# Fitting a minibinder to a helix and strand of aspartate kinase

The surface we are looking at is a helix lying beside a beta strand, with a loop at either end of that strand. It belongs to our target, an aspartate kinase from Bacillota, of which we may be seeing just one domain. Every structure and every change in binding here comes from computation, not measurement.

Here is the target: MTFTRIEADENIIQVRMENVEKNSLPVADIFQTFAKYDVNIDMISSVNYEDSLRMDFTCDDSSSKALNEAIGEVTEKHPRIHIFTKRNVGKLIVEGEEMRDRPGVAAEVFAILGKHMIPFSQVTTSEISISFVLHKKYIEKALTVIKEEMK

And here is the starting minibinder, 93 residues long: EQRVAILLDYDADATPEEIKAVLLELIPAIARAHGMTRLDVRYEDIDRAARGGKNKIAALFIPHKDGVLTVKFRVAPADADISWADLDELAEQ

The two are predicted to dock like this:
């Protein structure tokens, strides 16, 4: 046993923003807008394209109304941004202090998910955790196989 | 001309009422933020989008200079893609 937490949170909304300008000032304004409406952002990630960024994040589904208000302002100020929201996803969390001292734990989790053909749409890591966004239909299977096959 | 596109992807268990509630929150929020004073969308179009038996809804918002916000929908099954070409086609209708 090496992990404090192998859990899921199905009460999230994933937000994907496409055509975000690669300039740090527009990015700052976007996230300041979400903060203004008290949208609690988690799991920020980005993908670089030649002329733009794709930025993904998650928030709690209890923030849905605040999120919609913030989206209104973001799209008004940044009219080329395309916004996608997904409400059919959950967050899978694998966390443990031992990850700090054990190289390869993240690779092991990726290998388990790949072995079972479990796709994910977002991943973030820290020294002691790795978190995934995946379709709700895979959450129970992912929890089961990770708990069984991680040591 | 400015266009706002929002794709809503729902759980198969989502009810039409839950989907409609999100749409009814989102439309006024977009209108307020864009300074729109009138809506060009019918309730039956919102209801049809929410009840379509599909869990992927693209909502296209077109703010006009006269202060009218036009809202149009494309509905698709969860496993289908909705492309920007589909949204451009919707905007032209």
């Amino acid at each position: 046993m090496t992990f404090t937490r192998i859990e899921a949170d199905e009460n999230i909304i994933q937000v994907r923003m496409e055509n975000v300008e690669k300039n740090s000032l527009p990015v700052a304004d976007i996230f300041q807008t979400f903060a203004k409406y008290d949208v609690n952002i988690d799991m920020i990630s980005s993908v670089n394209y030649e002329d733009s960024l794709r930025m993904d994040f998650t928030c709690d589904d209890s923030s849905s109304k605040a999120l919609n208000e913030a989206i209104g302002e973001v799209t008004e100020k940044h009219p080329r941004i395309h916004i996608f929201t997904k409400r059919n996803v959950g967050k899978l969390i694998v966390e443990g202090e031992e990850m700090r001292d054990r190289p390869g734990v993240a690779a092991e989790v990726f290998a388990i998910l790949g072995k079972h053909m479990i796709p994910f749409s977002q991943v973030t890591t820290s020294e002691i955790s790795i978190s995934f966004v995946l379709h709700k239909k895979y959450i129970e299977k992912a929890l089961t196989v990770i708990k069984e096959e991680m040591k | 001309e400015q266009r706002v596109a929002i794709l809503l992807d729902y759980d198969a268990d989502a009810t039409p009422e839950e989907i409609k509630a999100v749409l009814l929150e989102l439309i006024p929020a977009i209108a307020r933020a864009h300074g729109m004073t009138r809506l060009d969308v019918r309730y039956e179009d919102i209801d049809r989008a929410a009840r379509g038996g599909k869990n992927k809804i693209a909502a296209l918002f077109i703010p006009h200079k006269d202060g009218v916000l036009t809202v149009k929908f494309r509905v698709a099954p969860a496993d289908a893609d909705i492309s920007w070409a589909d949204l451009d086609e919707l905007a032209e209708q």

The binder's first strand pairs with the target's, backbone to backbone, from target I83 to R87. Its first helix lies along the target's helix, from K65 to E76, and W84 on its third helix reaches target H82.

## 1. D9E

What D9E produces is tighter predicted binding, so we carry it forward. On the binder's strand, either residue makes backbone hydrogen bonds with target T85 and R87 and rests against K86. The longer glutamate actually loses a hydrogen bond to target N88 in this model, so the contacts don't explain the gain.

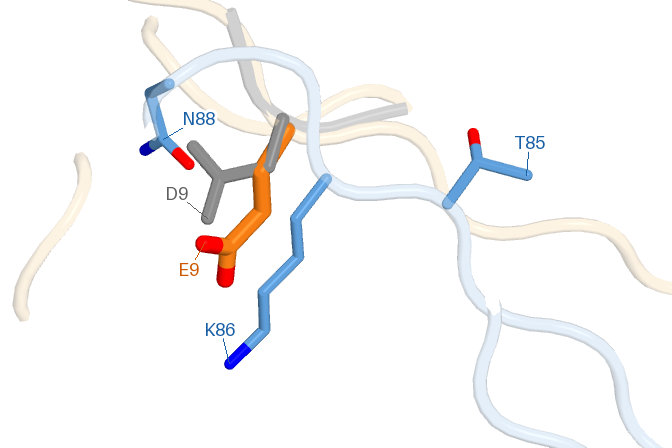
D9E beside target T85, K86 and N88, with the old side chain gray, the new one orange and target residues blue. Dashes in these pictures mark polar contacts in a single prediction; the text follows the consensus of the predictions, so the two can differ.

## 2. A5L

If we give the binder A5L, it is expected to bind worse than the best design so far. This strand alanine only grazes target H82 and I83. Leucine shows a backbone hydrogen bond to I83 but no new side-chain packing, and binder A29 loses touch with target N68. We keep alanine.

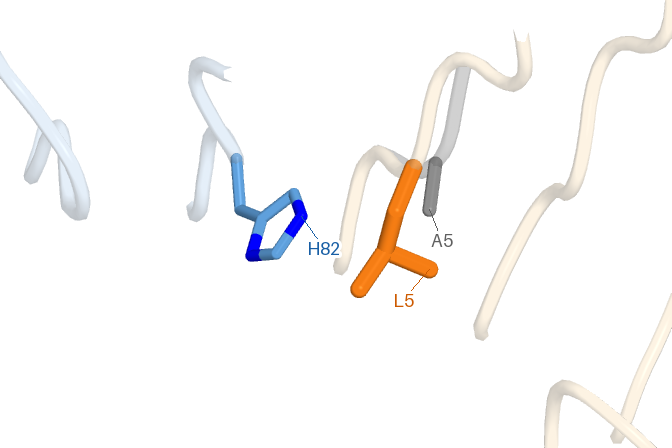
A5L beside target H82.

## 3. Y10M and I30S

The variant with Y10M and I30S is predicted to engage the target far less strongly than the best design so far. In the binder's loop, methionine lies against target R87 as tyrosine does. On its helix, I30 brushes target I71, G72 and T75, whereas serine brushes only G72. Binder H34 also loses its hydrogen bond to T75. Lost hydrophobic bulk may unsettle the helix, though we cannot separate the two mutations.

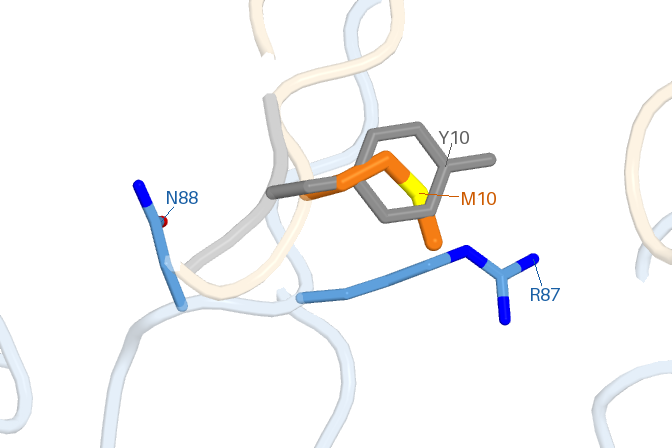
Y10M with target R87 and N88.

## 4. V22K and W84N

Under V22K and W84N, computed affinity goes down, and neither stays. The binder's helical V22 rests against target R87, so lysine puts two positive charges close together. Asparagine, meanwhile, hardly reaches target H82, where tryptophan packs. Either could hurt, despite a new salt bridge from binder D11 to target K136.

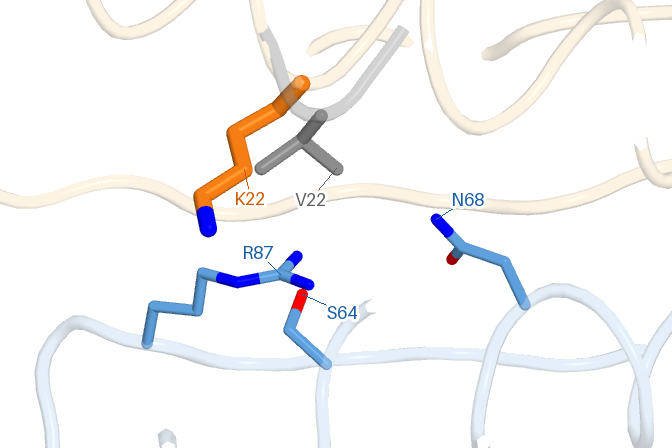
V22K among target S64, N68 and R87.

## 5. V22T

What V22T produces is much weaker predicted binding. Threonine is about the size of valine, but swaps a methyl for a hydroxyl, which perhaps spoils the packing against target R87. The variant cannot be placed reliably on the target, so we have no new contacts to check.

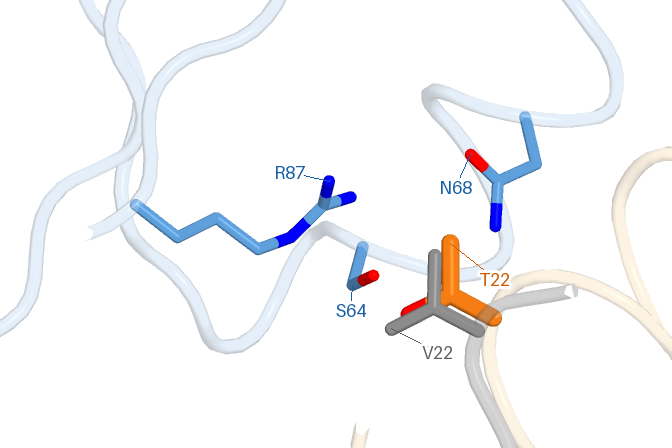
V22T with target S64, N68 and R87.

## 6. A5L and E9R

Given A5L and E9R, both on its strand, the binder is expected to bind far worse. No dependable complex emerges. A5L alone costs less, which suggests that arginine adds to the damage, plausibly by bringing positive charge to where glutamate lies against target K86.

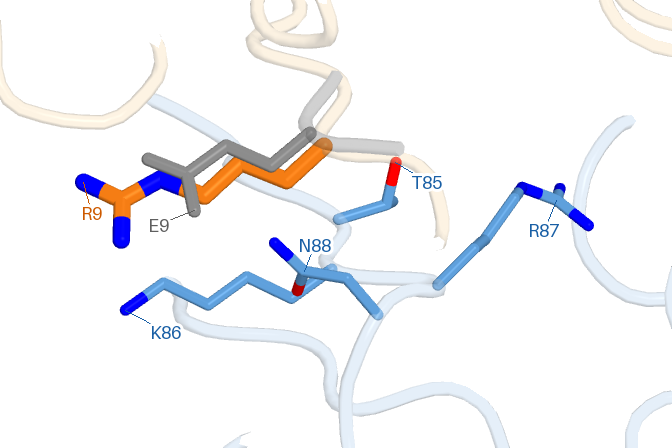
E9R, laid onto the earlier design's pose, with target T85, K86, R87 and N88.

## 7. L7F and V22D

The variant with L7F and V22D is modelled as engaging the target far more strongly, and becomes the best design so far. Phenylalanine keeps leucine's backbone bonds to target I83 and T85 and its contact with F84. Aspartate replaces valine's simple packing with a salt bridge to target R87 and a hydrogen bond to N68. Binder D11 also pairs with target K136, while binder E25 loses its bond to N68. Matching R87's charge is an appealing explanation, but neither mutation is tested alone.

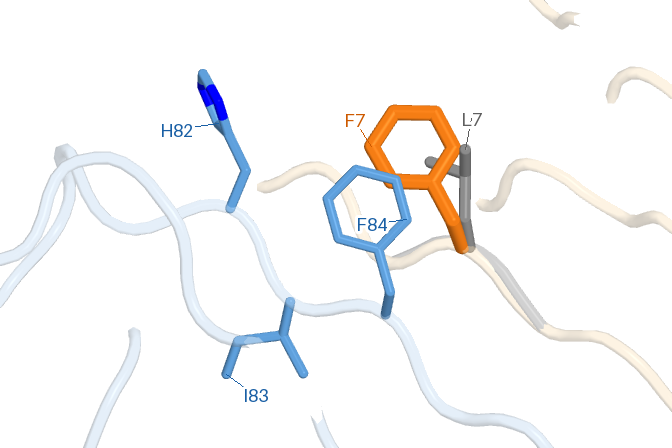
L7F with target H82, I83 and F84.

## 8. Q2L and Y10F

Under Q2L and Y10F, predicted affinity holds steady, and we take neither forward. These binder loop positions still touch target P79 and R87, respectively. Apparently neither the glutamine's amide nor the tyrosine's hydroxyl is essential.

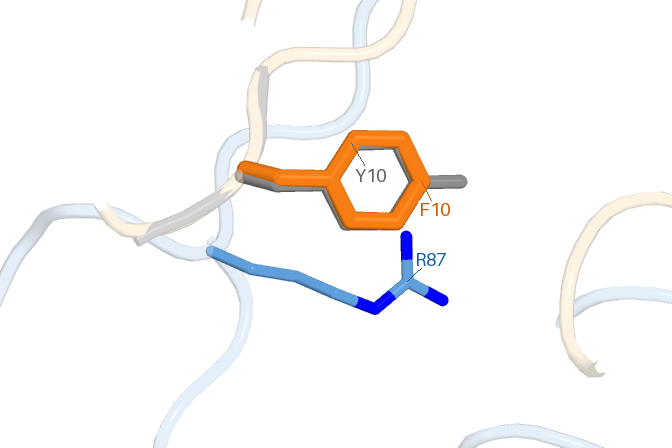
Y10F beside target R87.

## 9. E9T and A33Y

What E9T and A33Y produce is essentially unaltered binding in the prediction, so the best design so far stands. Threonine preserves the strand pairing but lacks the hydrogen bond that glutamate now makes to target N88. On the binder's helix, alanine touches only target G72, while tyrosine adds Y37, E69 and E73, hydrogen bonding to the first two. The effects may cancel, or both may be small.

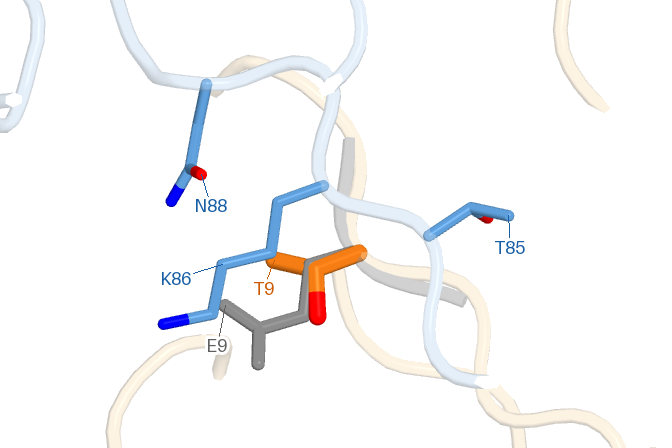
E9T with target T85, K86 and N88.

## 10. I6V and W84E

If the binder receives I6V and W84E, it is expected to bind better, and both carry forward. On the strand, isoleucine only skims target I71 and I83, whereas the smaller valine settles against I83. Glutamate trades tryptophan's packing for a hydrogen bond to target H82, which binder A5 and F7 now also contact. The strands may fit more closely, though we can credit only the pair.

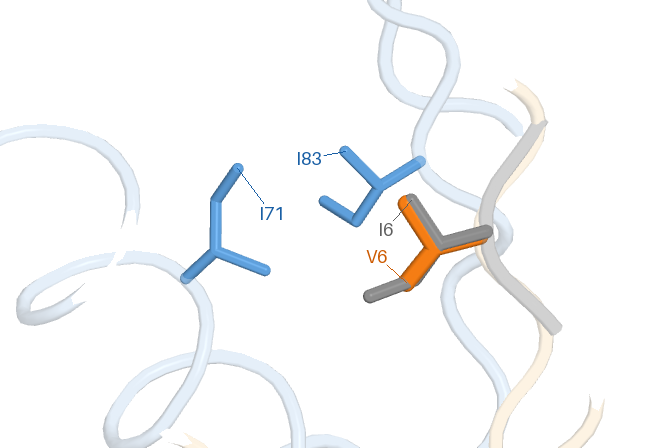
I6V with target I71 and I83.

## 11. V4L

The V4L variant is predicted to hold the target far less strongly than the best design so far. Both side chains reach target T75 from the binder's strand, but with leucine, binder V6 comes away from target I83. Valine is compact and favors strands, so the longer leucine may disturb the fit nearby.

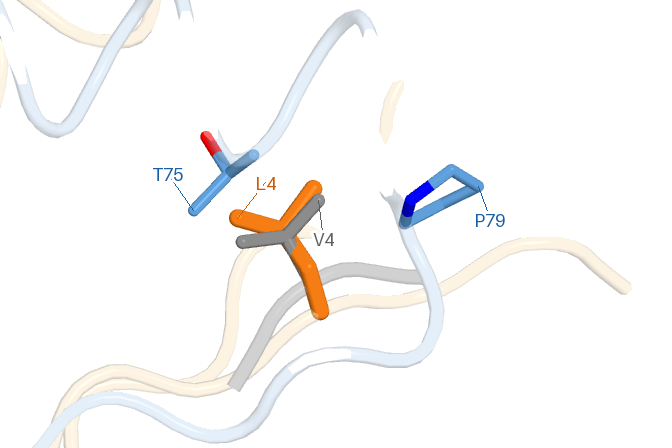
V4L with target T75 and P79.

## 12. D22E and A29R

Under D22E and A29R, both on the binder's first helix, modelled affinity drops sharply. Glutamate keeps the salt bridge to target R87, but its hydrogen bond goes to S64 instead of N68. Arginine adds a salt bridge to target E69, which alanine simply rests against. Yet binder A5 and V6 lose their packing with target H82 and I83, so the longer side chains may shift the binder at the strand's expense.

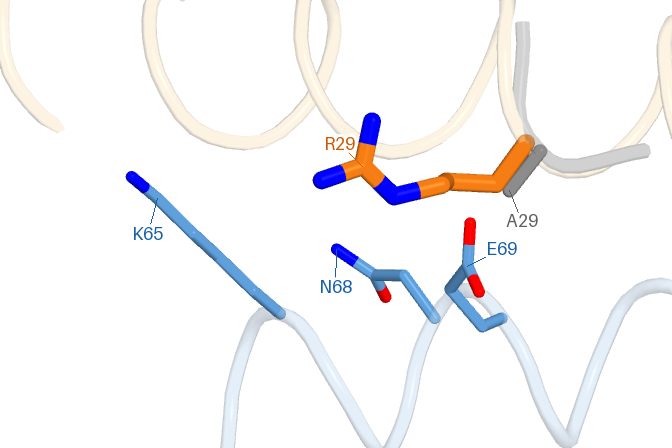
A29R with target K65, N68 and E69.

## 13. R3M and E9K

What R3M and E9K produce is far weaker computed binding. Binder loop position 3 hardly meets target P79 either way. Lysine keeps the backbone bond to target T85 but loses glutamate's contacts with K86, R87 and N88, and binder A5 unpairs from target I83. As in step 6, we can suspect charge repulsion without isolating it.

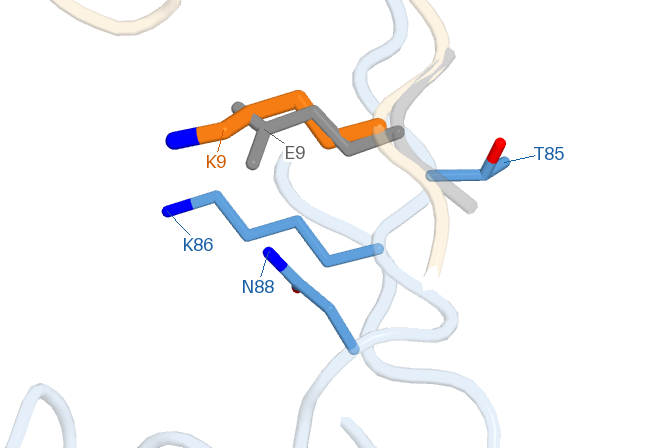
E9K with target T85, K86 and N88.

## 14. L26Y

Give the binder L26Y, and it is expected to bind much worse. This helical leucine sits against target N68. Tyrosine adds hydrogen bonds to target N68 and T85 and touches I71, but binder A5, V6 and E9 each lose a contact. The ring may act as a wedge, making its own contacts while loosening the strand's.

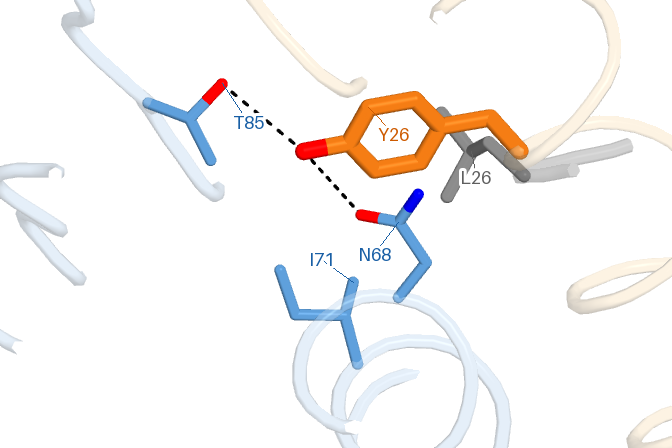
L26Y among target N68, I71 and T85.

## 15. L8A and E25N

The variant with L8A and E25N is predicted to engage the target about as strongly as the best design so far, and neither mutation is kept. Binder strand position 8 makes only glancing contact either way. On the helix, asparagine stays against target K65 and adds a hydrogen bond to N68, with no evident net benefit.

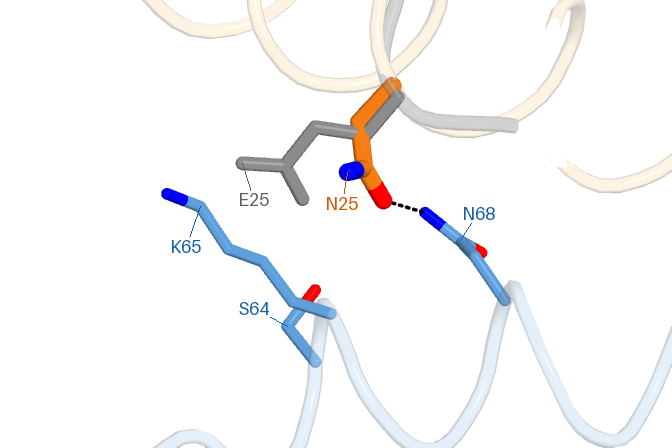
E25N with target S64, K65 and N68.

## What this target wants

The best design overall comes from step 10. It carries I6V, L7F, D9E, V22D and W84E, has a confidently modelled interface, and is predicted to bind far better than the start.

Its sequence is: EQRVAVFLEYDADATPEEIKADLLELIPAIARAHGMTRLDVRYEDIDRAARGGKNKIAALFIPHKDGVLTVKFRVAPADADISEADLDELAEQ

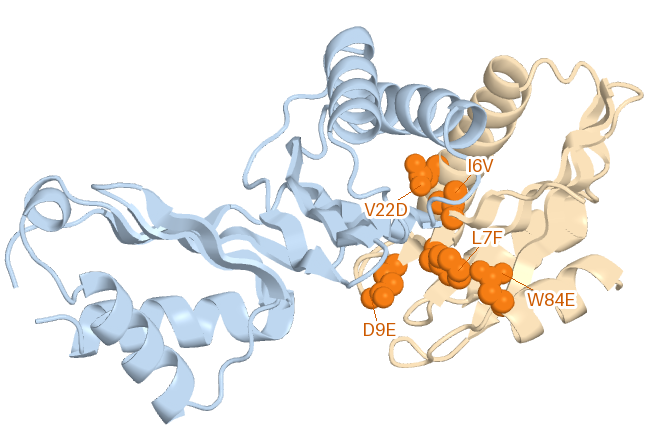
The whole final complex, with the target pale blue, the binder pale orange and side chains that differ from the start as orange spheres.

The predictions favor a binder whose positions 5, 7 and 9 pair through the backbone with target I83, T85 and R87. That strand does best with compact side chains at 4, 5 and 6, a hydrophobic one at 7 against target F84, and glutamate at 9, where threonine may also serve.

Around the strand, they favor acidic binder residues: D22 for target R87 and N68, D11 for K136, and E84 for H82, though their separate contributions remain uncertain. Along the target's helix, the best design keeps its own L26 and A29 for packing, R32 for a salt bridge to target E69, and H34 for hydrogen bonds to target T75 and E76.

They argue against positive charge at binder positions 9 and 22, threonine at 22, and extra bulk at 4, 5 and 26. Lengthening 22 and 29 together also fares badly. On this surface, an added contact seems worth little if the paired strands loosen to make room for it.